Client: My starting design is a nanobody against an acetyltransferase from Pseudomonadota. How does it sit?

Target: MTEPTQPNTRQAQGGEFAVKSFQELTTGELMAIYRLRQQVFIIEQNCPYPDIDESDLSARHVFNSDHSKIVAYARIVTDEFGDFHIGRVVVAATQRHQGLGQSLMKTAIGLCQDRDSQRPIIISAQSYLSSFYQALGFEATGDYYLEDNIPHMRMILAPE

Starting nanobody: EVQLQASGGGLVQAGGSLRLSCAASGSSRKIDIWAWYRQSPGKERELVAKSYLRSSKIADSVKGRFTISNDAAKNTVDLQMNSLKPEDTAVYYCNAVSYSQSPRDVKPYNVWGQGTQVTVSS

Backbone model:
């Protein structure tokens, strides 16, 4: 009897991050993810908004493999035309500036490209993070806007 | 509401060239991705080319013969078709995609042109 095939492509760093559908999350994992998102997006950023939305139900959830504490998270939503949206990108304050955000995004990008390498990846980036995303290959579309008075820009990673 | 108007189709001899053009009107909404698709009778619509901000993708079946370009100031996309073959006979559709300006909404705005006939005689 063979081991189940893991979602393993081009060095997805499966040992550093887990990826799960909503249905594959345990209740403990879901709680930890929502706690992290609430702490950063609402409490730390002082921005009351409904962070939990229906996109979570269809998303792939990417988070650090150490289940004792979830400190890095992103979600991948595939839209109705098969294009990928990476959002809710967060690293706990105590873990920042150590490359974890870059590793998280490289993993999420790899998961998108492994699913369909011919589809673009779209993000809505807070504008102050534009250099971080540009270093990962994202390009600003020129679409700038405010969300809850926070400047954002649309960025796209075109397929290779 | 955005409307797409395609033009430039027609009848052409094998080995000839055509240039299709598509213009968006009716909205100031930015177009993030342009594409050309084609559909032959009895077949499904297939991608011919996509144009991103600084890059493009061309279907293998037409690589080296077709090129796609866009003009953001005119809000247009063109498909230059060279070395045409009878197999290229199809209705060609332009397509425009614009993504939501909200980080909470991932639904794309997607619009199709009416289509323009290209017929390549042998």
């Amino acid at each position: 009897m063979t081991e189940p095939t893991q979602p393993n492509t081009r060095q997805a760093q499966g040992g550093e991050f887990a990826v799960k559908s909503f249905q594959e999350l345990t209740t403990g994992e879901l709680m930890a993810i929502y706690r992290l998102r609430q702490q950063v997006f609402i409490i730390e950023q002082n921005c009351p908004y409904p962070d939990i939305d229906e996109s979570d139900l269809s998303a792939r959830h990417v988070f650090n493999s150490d289940h004792s504490k979830i400190v890095a998270y992103a979600r991948i939503v595939t839209d109705e035309f098969g294009d990928f949206h990476i959002g809710r990108v967060v690293v706990a304050a105590t873990q920042r500036h150590q490359g974890l955000g870059q590793s998280l995004m490289k993993t999420a990008i790899g998961l998108c490209q492994d699913r369909d390498s011919q589809r673009p990846i779209i993000i809505s980036a807070q504008s102050y993070l534009s250099s971080f995303y540009q270093a990962l290959g994202f390009e600003a579309t020129g679409d700038y806007y405010l969300e809850d008075n926070i400047p954002h820009m649309r960025m796209i990673l075109a397929p290779e | 509401e955005v409307q797409l108007q395609a033009s430039g189709g027609g009848l052409v001899q094998a080995g000839g060239s055509l240039r299709l053009s598509c213009a968006a009107s009716g909205s100031s909404r930015k177009i993030d991705i342009w594409a050309w698709y084609r559909q032959s009778p009895g077949k499904e619509r297939e991608l011919v080319a996509k144009s991103y901000l600084r890059s493009s993708k061309i279907a293998d079946s037409v690589k080296g013969r077709f090129t796609i370009s866009n003009d953001a100031a005119k809000n247009t996309v063109d498909l230059q078709m060279n070395s045409l073959k009878p197999e290229d006979t199809a209705v060609y559709y332009c397509n425009a995609v614009s993504y939501s300006q909200s980080p909470r909404d991932v639904k794309p705005y997607n619009v199709w042109g009416q289509g323009t006939q290209v017929t390549v005689s042998s």

Consultant: Numbering runs sequentially along each chain, without an antibody scheme. CDR3 lies across the target's strands, with binder Y99 against target H85, I122, R154 and I156. CDR2 reaches target E139 and P159, and CDR1 meets target G142 and D143. All structures and outcomes here are computed, with no experimental backing.

Client: Does the S100→R + P103→V mutant gain or lose predicted affinity?

Consultant: Neither; it is about the same, so the start remains the working design. Arginine keeps serine's backbone hydrogen bond to target R154, which needs no particular side chain. Valine still touches target E147, trading contact with target H152 for a backbone bond to R88.

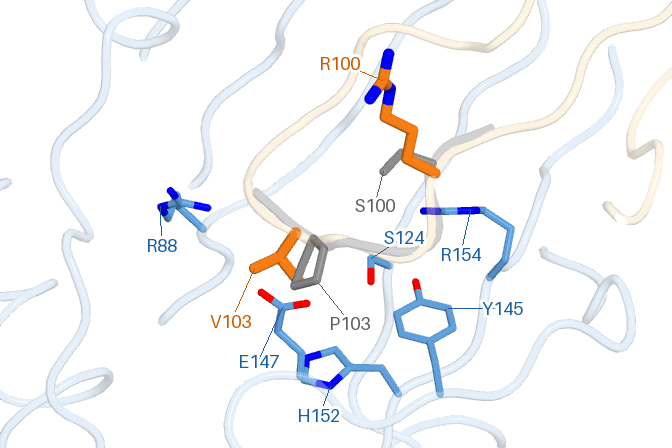
P103→V and S100→R near target E147, H152 and R154, with old side chains gray, new ones orange and target residues blue. In every panel, a dashed line is a polar contact in that particular model; some don't hold up in repeat predictions, and the text doesn't count them.

Client: I'm considering Y99→R + S100→I + R104→F. Does it bind better or worse?

Consultant: Far worse in the prediction, with no reliable placement. Binder Y99 had buried its ring and hydrogen-bonded to target D83, while binder R104 formed salt bridges with target E147 and D148. Phenylalanine cannot pair with those acids, though the blame may be shared.

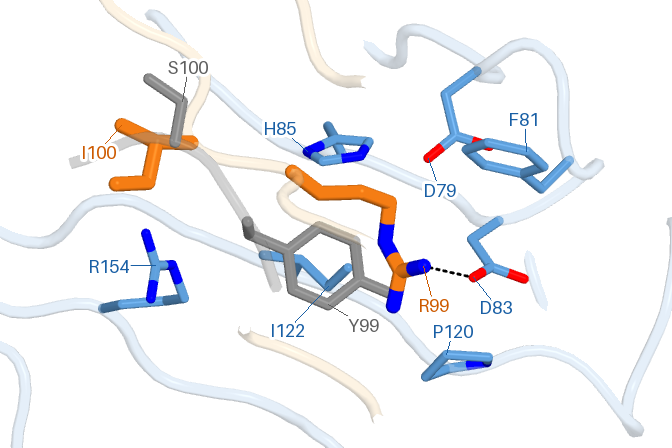
Y99→R and S100→I near target D83, H85, I122 and R154.

Client: Is S100→Q + K107→Y + P108→Y predicted to strengthen or weaken binding?

Consultant: To weaken it, and the pose is uncertain. Binder P108 had rested on target D79 and F81, while binder K107 had no lasting contact. Tyrosine at 108 might crowd that edge.

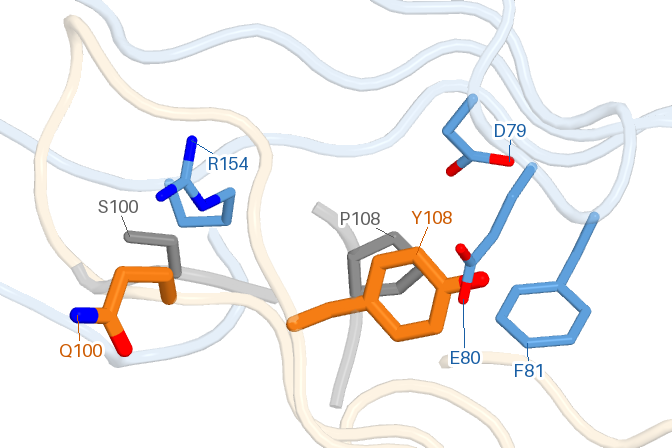
P108→Y and S100→Q, laid onto the earlier pose, near target D79, F81 and R154.

Client: Does K57→Y + Q101→L + P108→M make a weaker binder?

Consultant: Yes, much weaker as modelled, without a dependable pose. Leucine cannot make binder Q101's side-chain hydrogen bonds, and Q101 had bonded to target D143. Methionine also removes proline's constraint on the loop. Binder K57 only grazed target Q118.

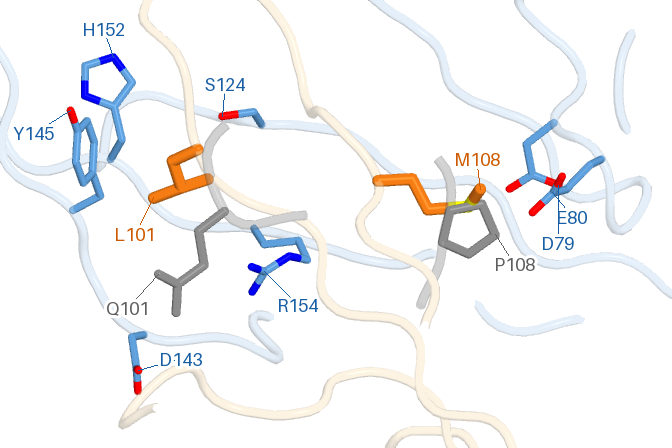
Q101→L and P108→M near target D79, D143 and Y145.

Client: Does Y99→W + V106→I reduce the hold on the target?

Consultant: Yes, the predicted hold is reduced, and placement becomes unclear. Both original residues lean on target H85, so enlarging them together may overfill that space. Tryptophan also lacks tyrosine's hydroxyl.

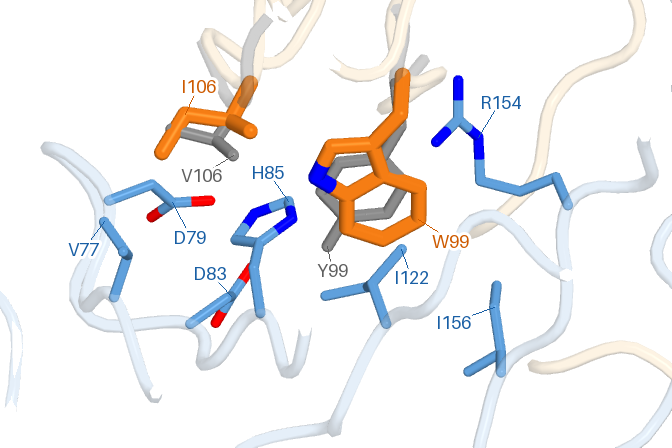
Y99→W and V106→I near target D83, H85 and I122.

Client: Does R54→Y + S100→Y gain or lose affinity?

Consultant: It loses a great deal of predicted affinity and finds no convincing pose. Tyrosine cannot reproduce binder R54's salt bridge with target E139, and a ring at 100 might disturb the backbone bond to target R154.

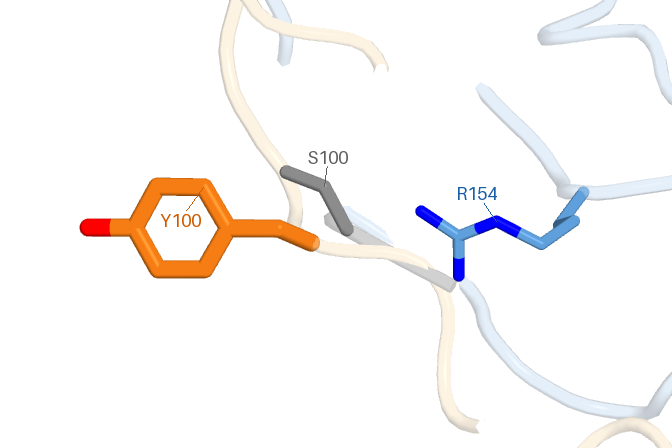
S100→Y beside target R154.

Client: Would S102→Y + K107→Y + N110→V bind better or worse?

Consultant: Worse, by prediction, with the pose unresolved. Binder N110 had lain against target F81, and binder S102 brushed target E147 and R154. Those modest contacts don't explain the drop.

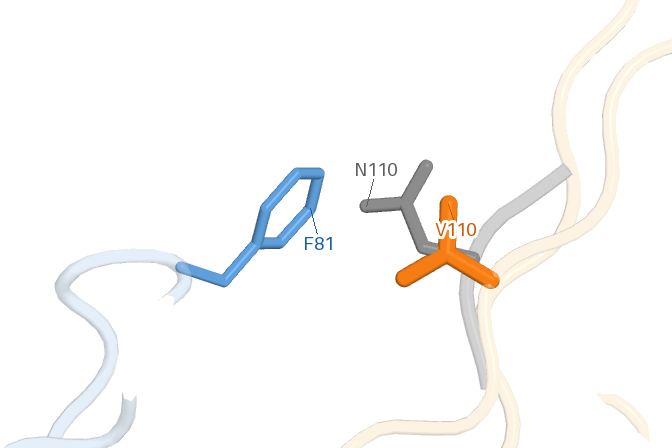
N110→V beside target F81.

Client: Should K30→R + D32→Y + Y99→I strengthen or weaken binding?

Consultant: It is predicted to weaken it. Isoleucine keeps only target R154 among Y99's partners, losing D83, H85, I122 and I156. The new Y32 shifts from target I156 to T141 and R154, and R30 keeps target G142 but loses D143. Binder R29 also nears the like charge of target R154. Losing the ring at 99 is a plausible cause, though it isn't isolated.

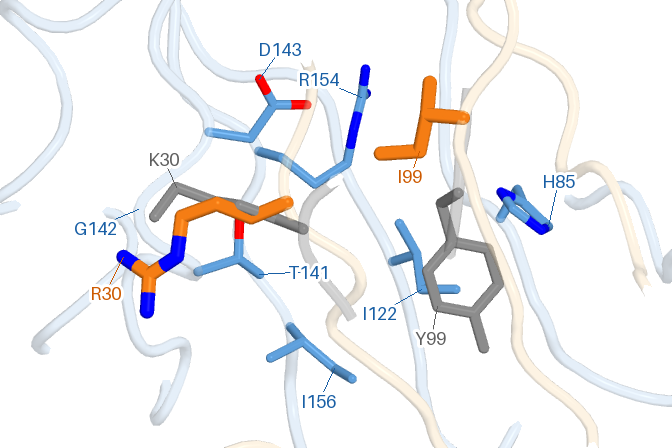
Y99→I and K30→R near target H85, I122, G142 and R154.

Client: Is K57→I + S100→H + Q101→L a weaker binder?

Consultant: Yes, far weaker in the model, with no trustworthy placement. Leucine again replaces the glutamine that bonded to target D143 and lay on Y145. Both mutants carrying it fare badly, but both also alter binder K57.

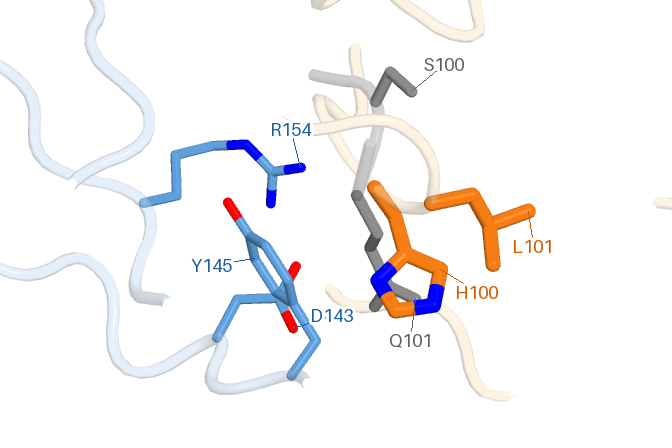
Q101→L and S100→H near target D143, Y145 and R154.

Client: Does S100→N + P108→K loosen the hold?

Consultant: Yes, the computed hold falls sharply and no pose is secure. Lysine might seem suited to target D79, but it replaces a compact proline beside target F81. Asparagine could instead be disturbing the backbone bond to target R154.

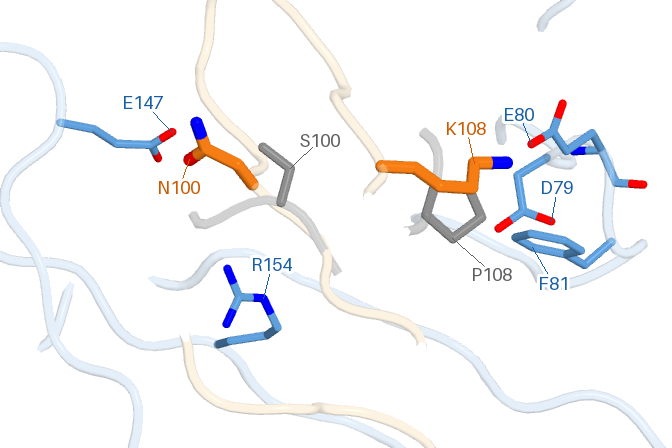
P108→K and S100→N near target D79, F81 and R154.

Client: Does Y99→A + V106→P gain or lose affinity?

Consultant: It loses heavily in the prediction, and its position is uncertain. Alanine is too small to fill tyrosine's place among target H85, I122 and I156. Proline may also distort the loop where valine met target H85.

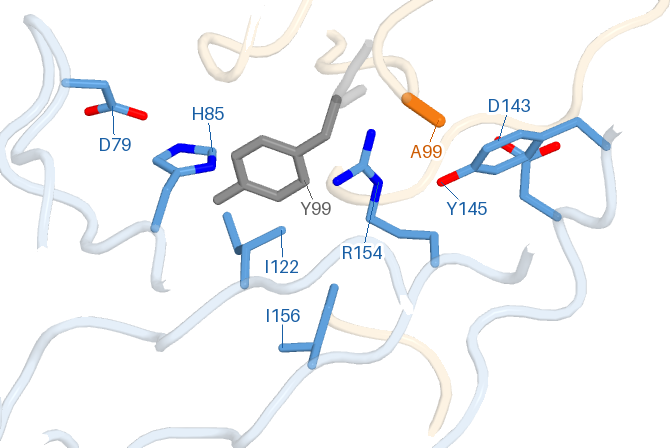
Y99→A near target H85, I122, R154 and I156.

Client: Does K30→P + L53→A + P108→G bind better or worse?

Consultant: Better; predicted binding improves, and this becomes the working design. Proline retains contact with target D143 and alanine with target E139, while glycine gives up target D79 and F81. Binder V97 now reaches target F81, binder R54 makes a backbone bond to target E139, and binder K50 no longer sits near the like charge of target R119. Smaller side chains may let the loops settle closer, though no substitution can be credited alone.

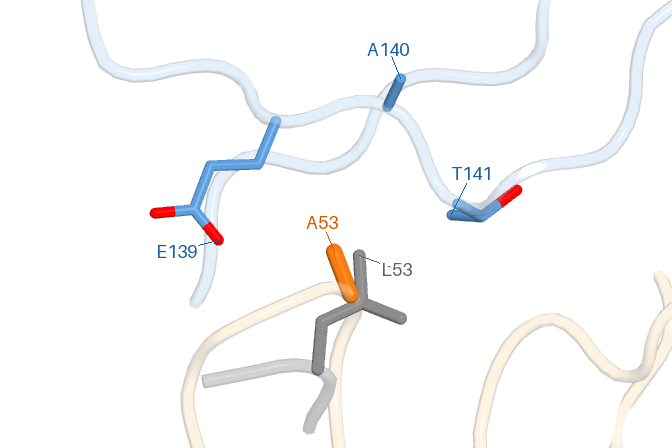
L53→A beside target E139, A140 and T141.

Client: From there, does A53→Q + Y99→D + S102→F strengthen or weaken binding?

Consultant: It is predicted to weaken it greatly, leaving no credible pose. Aspartate removes the ring and puts negative charge near target D83. The other substitutions add bulk where small residues touched target E139 and E147.

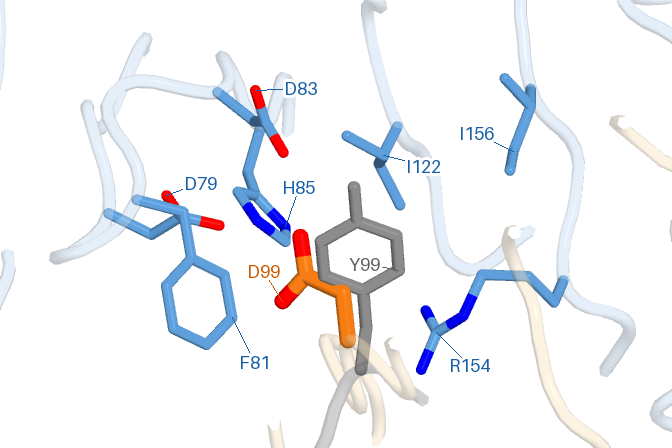
Y99→D, laid onto the earlier pose, near target D83, H85 and I122.

Client: Does Q101→N + P103→S make it weaker?

Consultant: No, stronger as modelled, and both substitutions join the working design. Q101 had rested on target Y145; the shorter asparagine hydrogen-bonds to target E147. P103 had only skimmed target D53, whereas serine lies against target E147. Binder R104 switches its salt bridge from target D148 to D143. Small polar residues seem to suit this acidic patch.

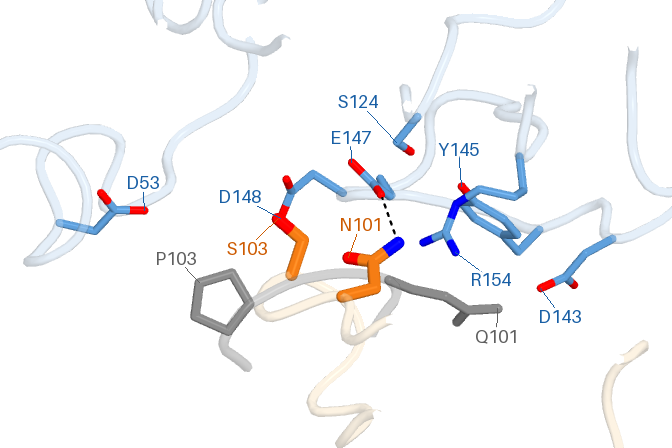
Q101→N and P103→S near target D143, Y145 and E147.

Client: Does P30→N + Y52→S + Y99→D reduce the hold?

Consultant: Yes, the predicted hold is greatly reduced, and the nanobody sits differently. Y52 had covered target P120, A158 and P159; serine ends up by target F81. Aspartate at 99 hardly reaches the target, and N30 moves from proline's place at target G142 and D143 to bond with target E147 and R154. Those bonds apparently cannot replace the lost aromatic packing.

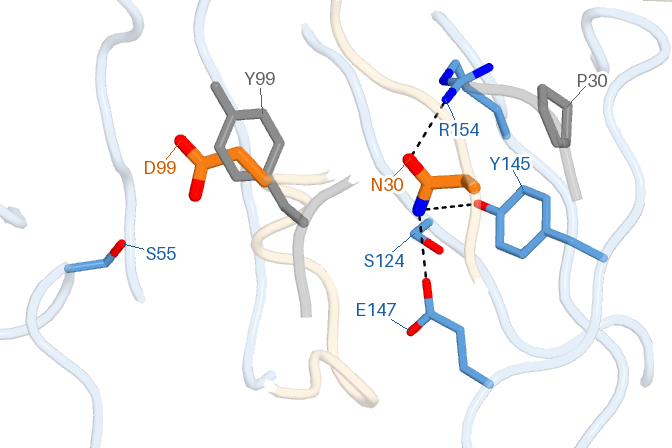
Y99→D and P30→N near target S55, E147 and R154, with the old binder laid onto the new pose.

Client: Does R29→T + K57→V + R104→M gain or lose affinity?

Consultant: It loses much of its predicted affinity. Methionine forfeits the salt bridge to target D143 and only grazes target Y145 and L146. Valine loses the hydrogen bond that K57 now makes to target Q118. Threonine removes a likely repulsion from target R154, evidently not enough to compensate.

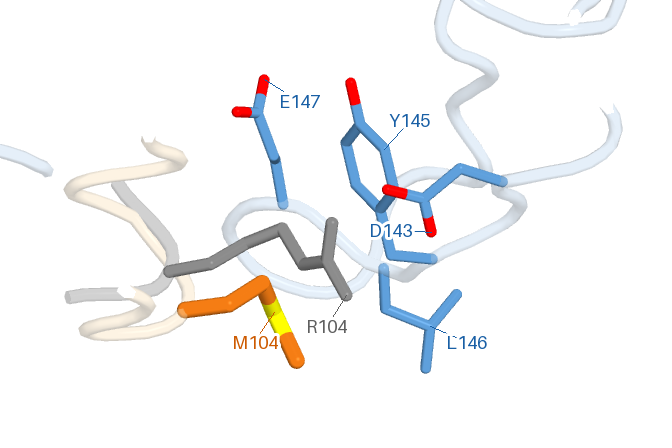
R104→M near target D143, Y145 and E147.

Client: Would D32→S + S56→A + Y109→E bind better or worse?

Consultant: Better by prediction, so it becomes the working design. D32 had a salt bridge with target R154 but sat near acidic target D143; serine sheds both, perhaps a favorable trade. Position 56 stays out of contact, and 109 still just brushes target F81. Binder Y99 shifts its hydrogen bond from target D83 to D79, and binder Y52 gains target I156. The contacts don't single out a cause.

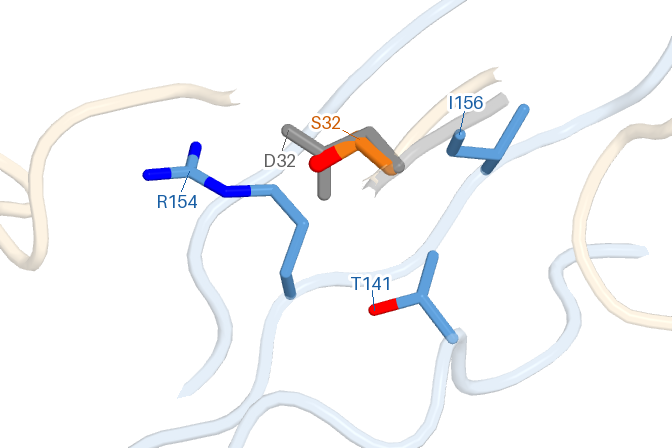
D32→S near target T141, R154 and I156.

Client: Which design is best overall?

Consultant: That one, with a confidently modelled interface and far better predicted binding than the start. It carries K30→P + D32→S + L53→A + S56→A + Q101→N + P103→S + P108→G + Y109→E.

Final nanobody: EVQLQASGGGLVQAGGSLRLSCAASGSSRPISIWAWYRQSPGKERELVAKSYARSAKIADSVKGRFTISNDAAKNTVDLQMNSLKPEDTAVYYCNAVSYSNSSRDVKGENVWGQGTQVTVSS

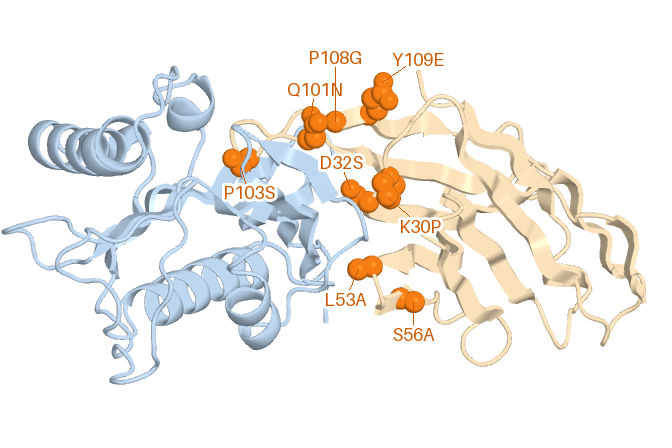
The whole final complex, target pale blue and binder pale orange, with side chains that differ from the start as orange spheres.

Client: What does this target want from a binder?

Consultant: The predictions favor tyrosine at binder 99, against target F81, H85 and I122 and bonded to D79, and at binder 52, over target P120 and P159. They favor arginine at 104 for target E147 and D148, small polar residues at 101 to 103 along target Y145 and E147, and lysine at 57 for target Q118. Keep the backbone bonds from binder 100 to target R154 and from binder 54 and 55 to target E139, with compact residues at binder 30, 32, 53 and 108.

Avoid replacing Y99, removing R104's charge, or putting leucine at 101 or bulk at 108. Every such mutant is predicted to bind worse, although each carries other substitutions too.